Scientist: The target is a DUF4296 domain-containing protein from Bacteroides: MACKVKRPDGVIAESQMEELLYDYHLARSMGENLPVSDNYKKALYIQSVFQKYDVTQAEFDSSMVWYTRHTDILAKIYEK

The starting minibinder is: MTRREMRRLLREARRRLRAAGASAEVTRQFAELIRKLHRAGKSLSMGRFLLERFVAEARRIVAAQ

Predicted complex (target, then binder):
Amino acid sequence: MACKVKRPDGVIAESQMEELLYDYHLARSMGENLPVSDNYKKALYIQSVFQKYDVTQAEFDSSMVWYTRHTDILAKIYEK
Amino acid sequence: MTRREMRRLLREARRRLRAAGASAEVTRQFAELIRKLHRAGKSLSMGRFLLERFVAEARRIVAAQ
């Protein structure tokens, strides 16, 4: 069955995005508790999430751009 | 996030999205998204992350014109 709205190849699948965003926000929360001088550790936490899901920063950014244009889907992702 | 936090976030969002050049439709779509997150009990931190992404996208669109 062909999907009417085709997700671009560089956009992370919805189910993987759900798991990735959960971990991403957890990593962000850990970084938010750090002094400003330790902000480089926030990037390290985020990089670990990207490595876990085998995605690049570019793929994540492209996915966020696409999902911001599809807010109904984005809402479902965040409801989990 | 609490209802108070949501209301404060939405006031900030309307101001910042307008200043970034976002359409009224984009601003309304963002508000609906945040209300859904509030009903689902999601954190203010998630809402703020999404606001920064929407503002950044609006600025990118304007810069490309």
């Amino acid at each position: 069955m062909a999907c009417k709205v085709k997700r671009p190849d560089g956009v992370i699948a919805e189910s993987q995005m759900e798991e990735l965003l959960y971990d991403y926000h957890l990593a962000r929360s850990m970084g938010e508790n750090l002094p400003v001088s330790d902000n480089y550790k926030k990037a390290l936490y985020i990089q670990s999430v990207f490595q876990k899901y085998d995605v690049t920063q570019a793929e994540f950014d492209s996915s966020m751009v696409w999902y911001t244009r599809h807010t109904d889907i984005l809402a479902k992702i965040y409801e989990k | 996030m609490t209802r108070r936090e949501m209301r404060r976030l939405l006031r900030e969002a309307r101001r910042r999205l307008r200043a970034a050049g976002a359409s009224a439709e984009v601003t309304r779509q963002f508000a609906e998204l945040i209300r859904k997150l509030h009903r689902a009990g999601k954190s203010l931190s998630m809402g703020r992350f999404l606001l920064e992404r929407f503002v950044a996208e609006a600025r990118r669109i304007v810069a490309a014109q």

Colleague: All structures and binding effects here are computed predictions, so experiments might show something different.

Scientist: Binder K36, on helix 2, only grazes target A75. How would affinity compare with K36R?

Colleague: It is predicted to be higher, and this mutant becomes the parent sequence. R36 forms salt bridges with target D72 and E79 and rests against A75 and E79. Arginine's broad charged tip probably spans these acids better than lysine's amine.

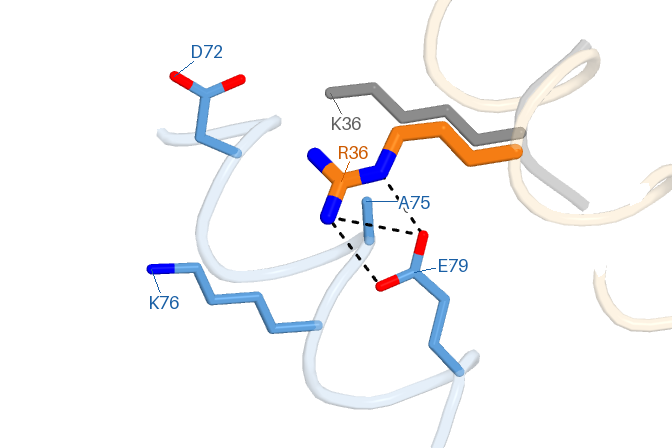
K36R near target D72, A75 and E79, with the old side chain gray, the new one orange and target residues blue. Dashes in these pictures mark polar contacts in a single prediction; only those that persist from model to model count as bonds in the text.

Scientist: On binder helix 3, M46 lies against target H25 and Y78, and E57 pairs with target R69. Does M46Q/E57D improve, impair or maintain binding?

Colleague: It improves predicted binding, so both mutations carry forward. Q46 and D57 keep the same partners, binder I61 now meets target R69, and binder R36 loses its packing against target E79. The shorter acid may draw the helix closer, but neither mutation is tested alone.

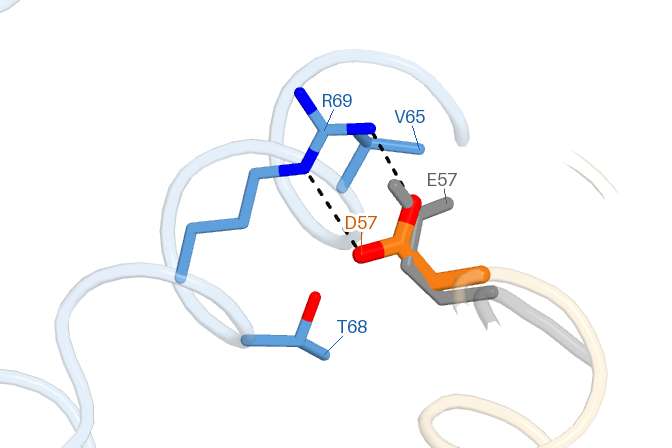
E57D with target V65, T68 and R69.

Scientist: Binder R53, on helix 3, forms a salt bridge with target D61 and touches M64. Is R53N worse at binding?

Colleague: No, it is predicted to be about equivalent, and the parent sequence stays. N53 keeps the M64 contact without the bridge, suggesting that this charge pair adds little.

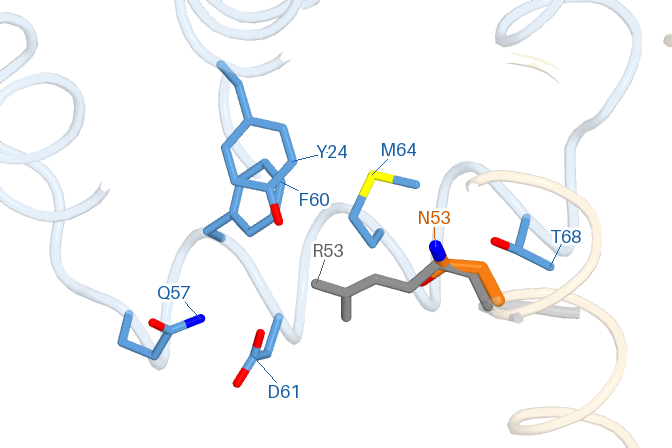
R53N with target F60, D61 and M64.

Scientist: Binder Q46 contacts target H25 and Y78, while R60, further along helix 3, brushes target V65. How does Q46R/R60E alter recognition?

Colleague: Modelled recognition improves, and both mutations join the parent sequence. R46 keeps the same neighbours, and E60 has no steady target contact. Binder R36 and K42 gain packing against target E79, and K42 trades a hydrogen bond to target Y78's backbone for one to K80's. Arginine may suit the aromatic rings, or E60 may improve the charge balance near target R69.

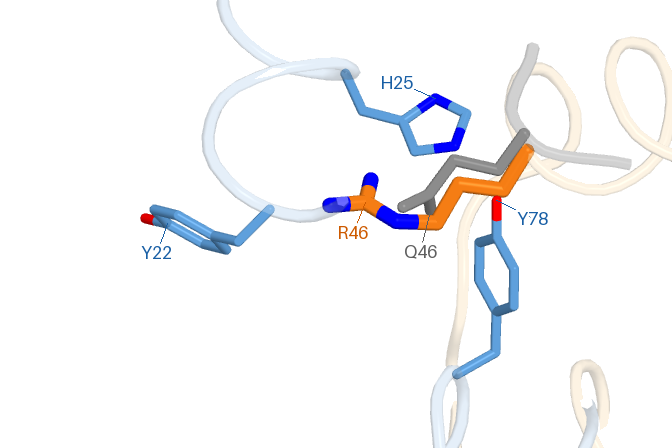
Q46R with target Y22, H25 and Y78.

Scientist: On binder helix 2, L37 sits against target Y78, and A40 against target E79. Does L37E/A40V leave binding intact?

Colleague: No, predicted binding is far worse, with no reliable bound structure. Glutamate may bury a charge against the ring, and valine may crowd E79.

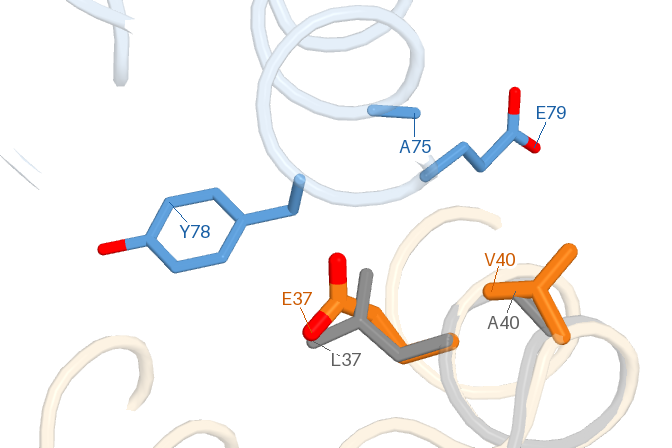
L37E/A40V overlaid on the parent's pose, with target Y78 and E79.

Scientist: Imagine L37R/A40S instead, at those same contacts with target Y78 and E79. How would affinity compare?

Colleague: Expected affinity is much lower, and the binder's placement is uncertain. Both mutants put a charge at binder position 37, which suggests it needs a nonpolar side chain, though position 40 changes each time too.

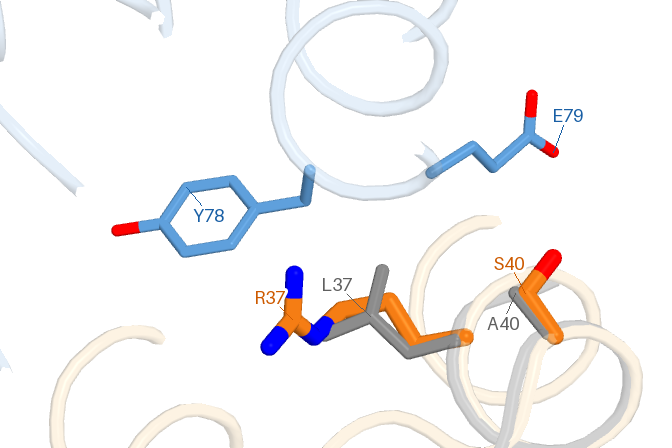
L37R/A40S overlaid on the parent's pose, with target Y78 and E79.

Scientist: Binder L50 meets target Y78 from helix 3. What is your estimate for L50G?

Colleague: It is predicted to impair binding severely, leaving no dependable complex. Glycine removes the side chain that covers the ring and may also loosen the helix.

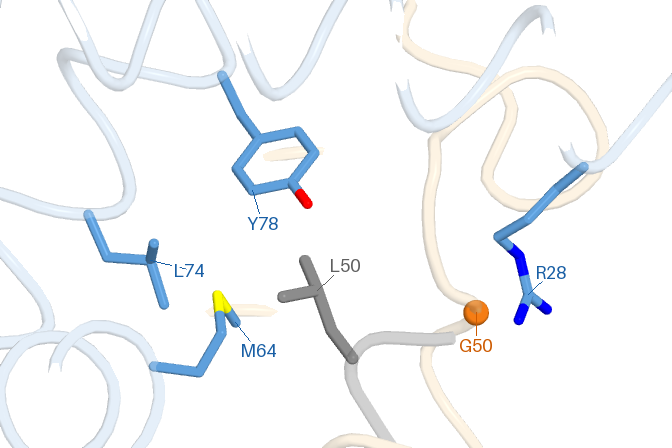
L50G overlaid on the parent's pose, with target M64, L74 and Y78.

Scientist: Binder F49, on helix 3, nestles among target Y24, H25, R28 and M64. Is F49W a poorer binder than the parent sequence?

Colleague: Yes, far poorer in the prediction, which cannot place it with confidence. Tryptophan is still aromatic, but probably too bulky for this pocket.

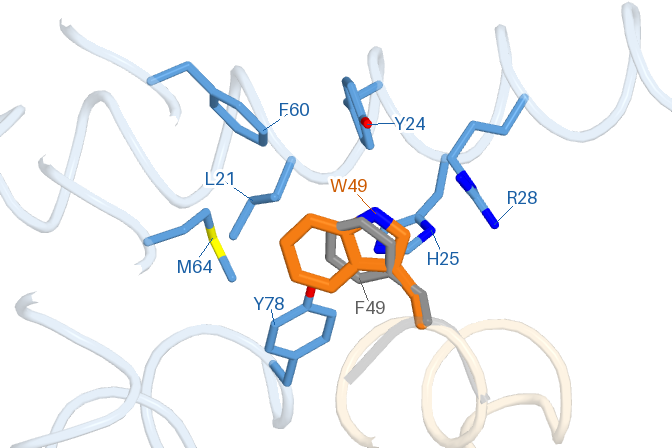
F49W overlaid on the parent's pose, with target Y24, H25, R28 and M64.

Scientist: Binder R36 bridges target D72 and E79. In the binder's loop, K42 touches target E79 and hydrogen-bonds to K80's backbone. Is binding preserved with R36N/K42I?

Colleague: No, computed binding drops sharply, without a clear docking position. Both mutations remove a positive charge beside target E79, which plausibly costs electrostatic attraction.

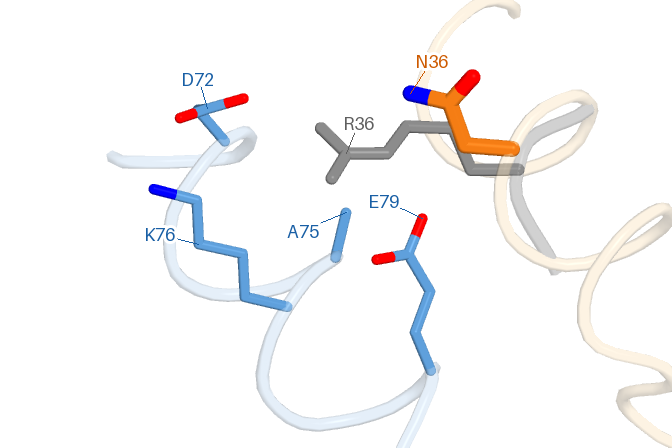
R36N overlaid on the parent's pose, with target D72, A75 and E79.

Scientist: On binder helix 3, R46 leans on target H25 and Y78, and F54 covers target T68, T71 and L74. Does R46T/F54Q leave binding intact?

Colleague: No, it is predicted to be worse. T46 keeps its neighbours, but Q54 touches only T68. Binder L33 replaces Q29 against target T71, binder K42 shifts toward target Y78, and both R36 and K42 lose packing against target E79. Losing the phenyl ring's coverage may matter, though threonine could contribute.

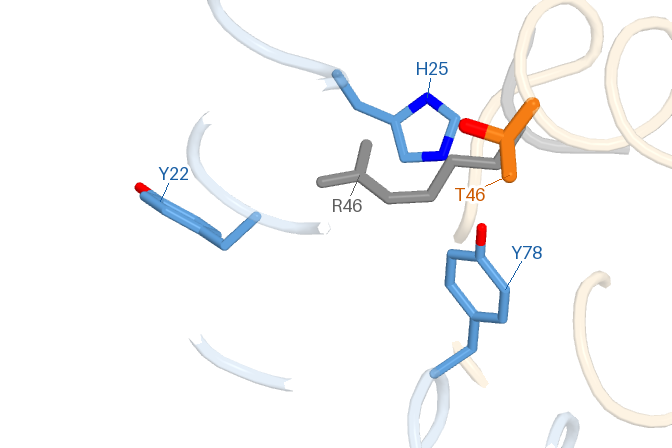
R46T with target Y22, H25 and Y78.

Scientist: Binder R36 pairs with target D72 and E79, and binder I61, on helix 3, touches target R69. How would affinity compare with R36H/I61Y?

Colleague: It is predicted to be much lower, with no trustworthy arrangement to inspect. Histidine is short and mostly neutral, so it probably cannot sustain the bridges, while tyrosine may crowd R69.

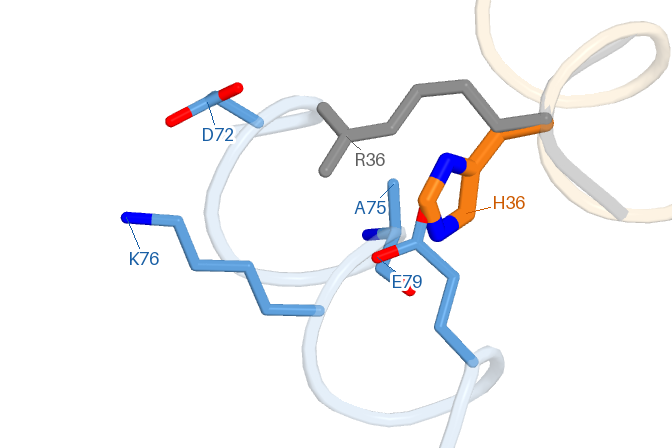
R36H overlaid on the parent's pose, with target D72, A75 and E79.

Scientist: Would R36K alone, at those bridges to target D72 and E79, improve, impair or maintain binding?

Colleague: It greatly impairs predicted binding. Although the starting design has this lysine, in the current background it gives no convincing complex. Positive charge alone seems insufficient without arginine's reach and hydrogen-bonding geometry.

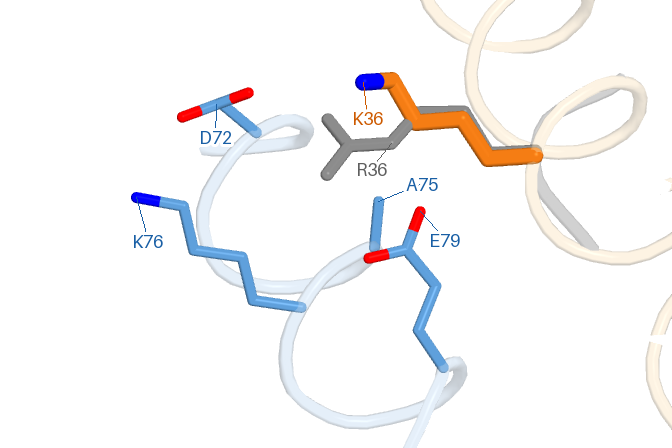
R36K overlaid on the parent's pose, with target D72, A75 and E79.

Scientist: R36Y/K42R changes the binder's link to target D72 and E79, and its loop contact with target E79 and K80. Is this mutant worse at binding?

Colleague: Yes, it is predicted to be far worse, and its position is unresolved. An arginine in the loop apparently cannot replace the one at position 36, and might itself fit poorly.

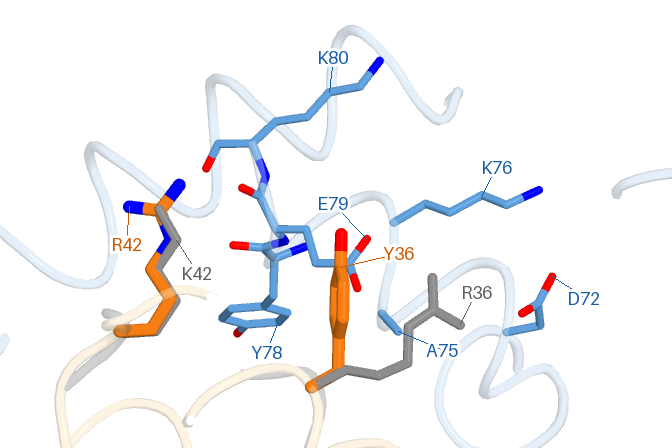
R36Y/K42R overlaid on the parent's pose, with target D72, Y78, E79 and K80.

Scientist: Binder L33, on helix 2, rests on target L74 and A75, and binder D57 pairs with target R69. How does L33I/D57A alter recognition?

Colleague: Modelled recognition worsens greatly, with no settled binding mode. Alanine cannot make the salt bridge, and isoleucine's branching near the backbone may disturb packing. Either could be responsible.

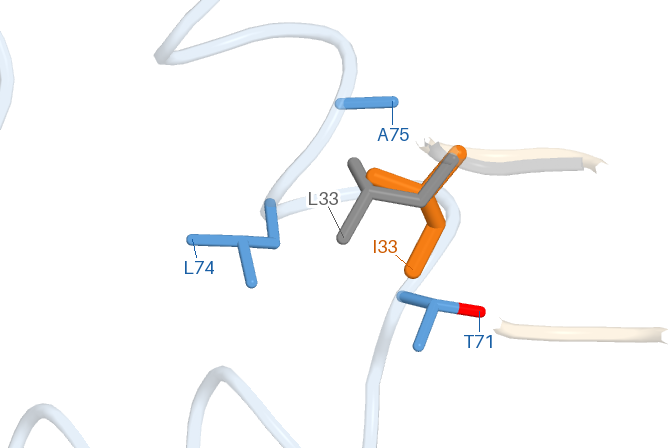
L33I overlaid on the parent's pose, with target T71, L74 and A75.

Scientist: Binder L50 touches target Y78, and binder R53 meets target D61 and M64. Does L50F/R53K leave binding intact?

Colleague: No, expected binding is far weaker, and the new contacts are uncertain. Since position 53 tolerates asparagine in an earlier parent sequence, crowding by phenylalanine is the likelier cause, though it isn't isolated.

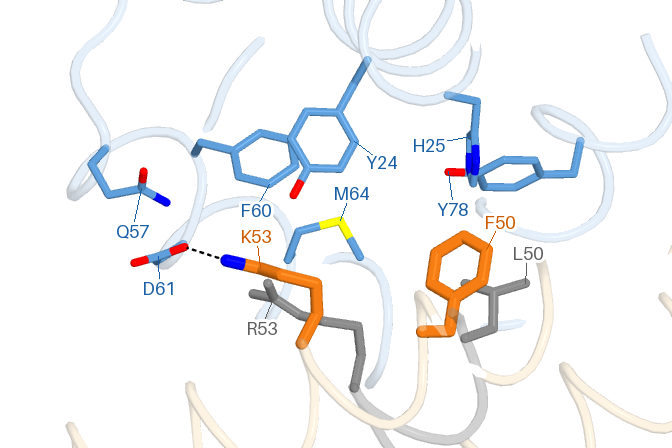
L50F/R53K with target D61, M64 and Y78.

Scientist: Binder F49 sits among target Y24, H25, R28 and M64, while binder R53 bridges to target D61. How would the affinity of F49Y/R53H compare?

Colleague: It is computed to be much lower, without a reliable complex. As with tryptophan, the pocket may lack room, here for tyrosine's hydroxyl. Histidine could share the blame.

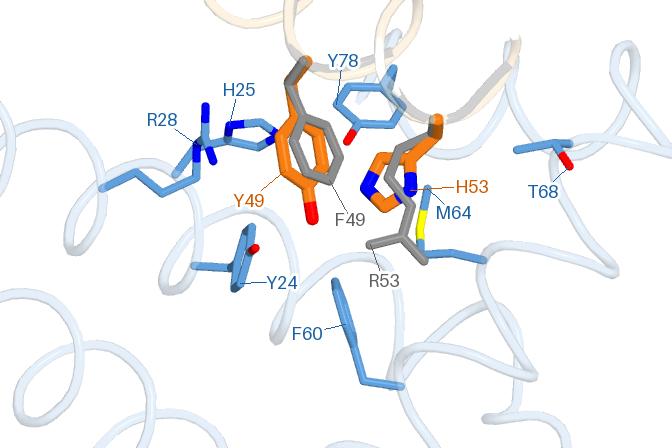
F49Y/R53H overlaid on the parent's pose, with target Y24, H25, R28 and M64.

Scientist: What is your estimate for L50Y/R53N, replacing the leucine against target Y78 and the arginine against target D61 and M64?

Colleague: Predicted binding is badly impaired, and no clear fit emerges. R53N alone is about neutral in the earlier background, so suspicion falls on tyrosine. Together with glycine and phenylalanine, this suggests that binder position 50 needs something leucine-sized.

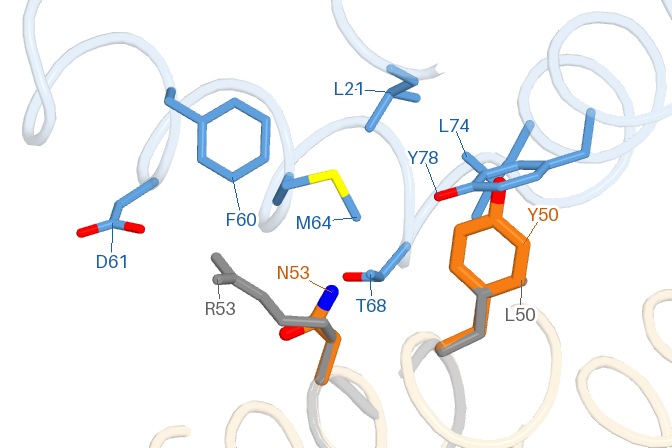
L50Y/R53N overlaid on the parent's pose, with target D61, M64, L74 and Y78.

Scientist: How does R36M, at the binder's bridges to target D72 and E79, alter recognition?

Colleague: It worsens sharply in the prediction, with no credible placement. Methionine is long but uncharged, so nonpolar contact alone probably cannot replace the bridges.

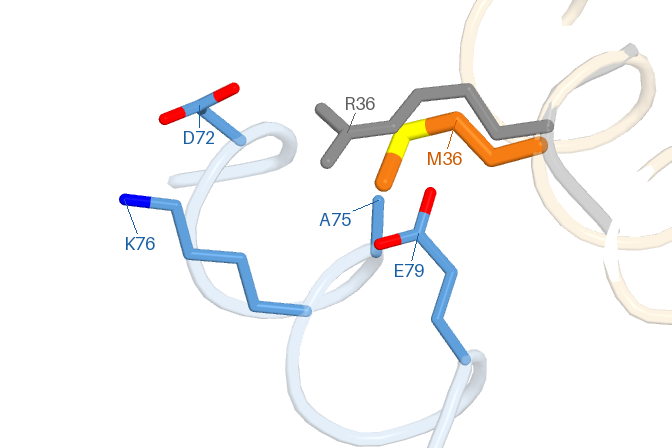
R36M overlaid on the parent's pose, with target D72, A75 and E79.

Scientist: Which sequence ranks best overall?

Colleague: The one carrying K36R/M46R/E57D/R60E. It is predicted to bind far better than the start, with a confidently modelled interface: MTRREMRRLLREARRRLRAAGASAEVTRQFAELIRRLHRAGKSLSRGRFLLERFVADAREIVAAQ

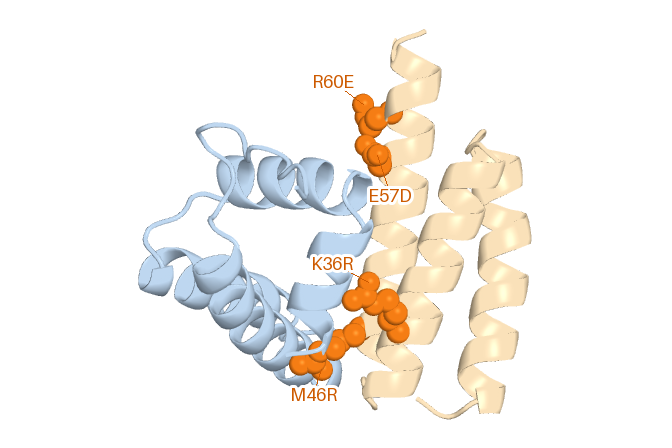
The final complex, with the target pale blue, the binder pale orange and the side chains that differ from the start as orange spheres.

Scientist: What does this target want from a binder?

Colleague: The predictions favor a closely fitted nonpolar core. Binder L37 and L50 meet target Y78, and binder F49 fills the pocket of target Y24, H25, R28 and M64. Binder L33 and F54 cover the target helix around L74. Single mutations support phenylalanine at 49 and leucine at 50, while the evidence for the others comes from paired changes.

Around that core, they favor complementary charges, above all binder R36 facing target D72 and E79. The best design also sets binder K42 beside target E79, binder D57 against target R69, and binder R46 against target H25 and Y78, though their separate contributions are unknown. Binder position 53 appears more forgiving.

They argue against replacing the binder's R36, enlarging F49 or stripping away L50's side chain, and, less directly, against an aromatic ring at 50, a charge at 37 or a polar residue at 54.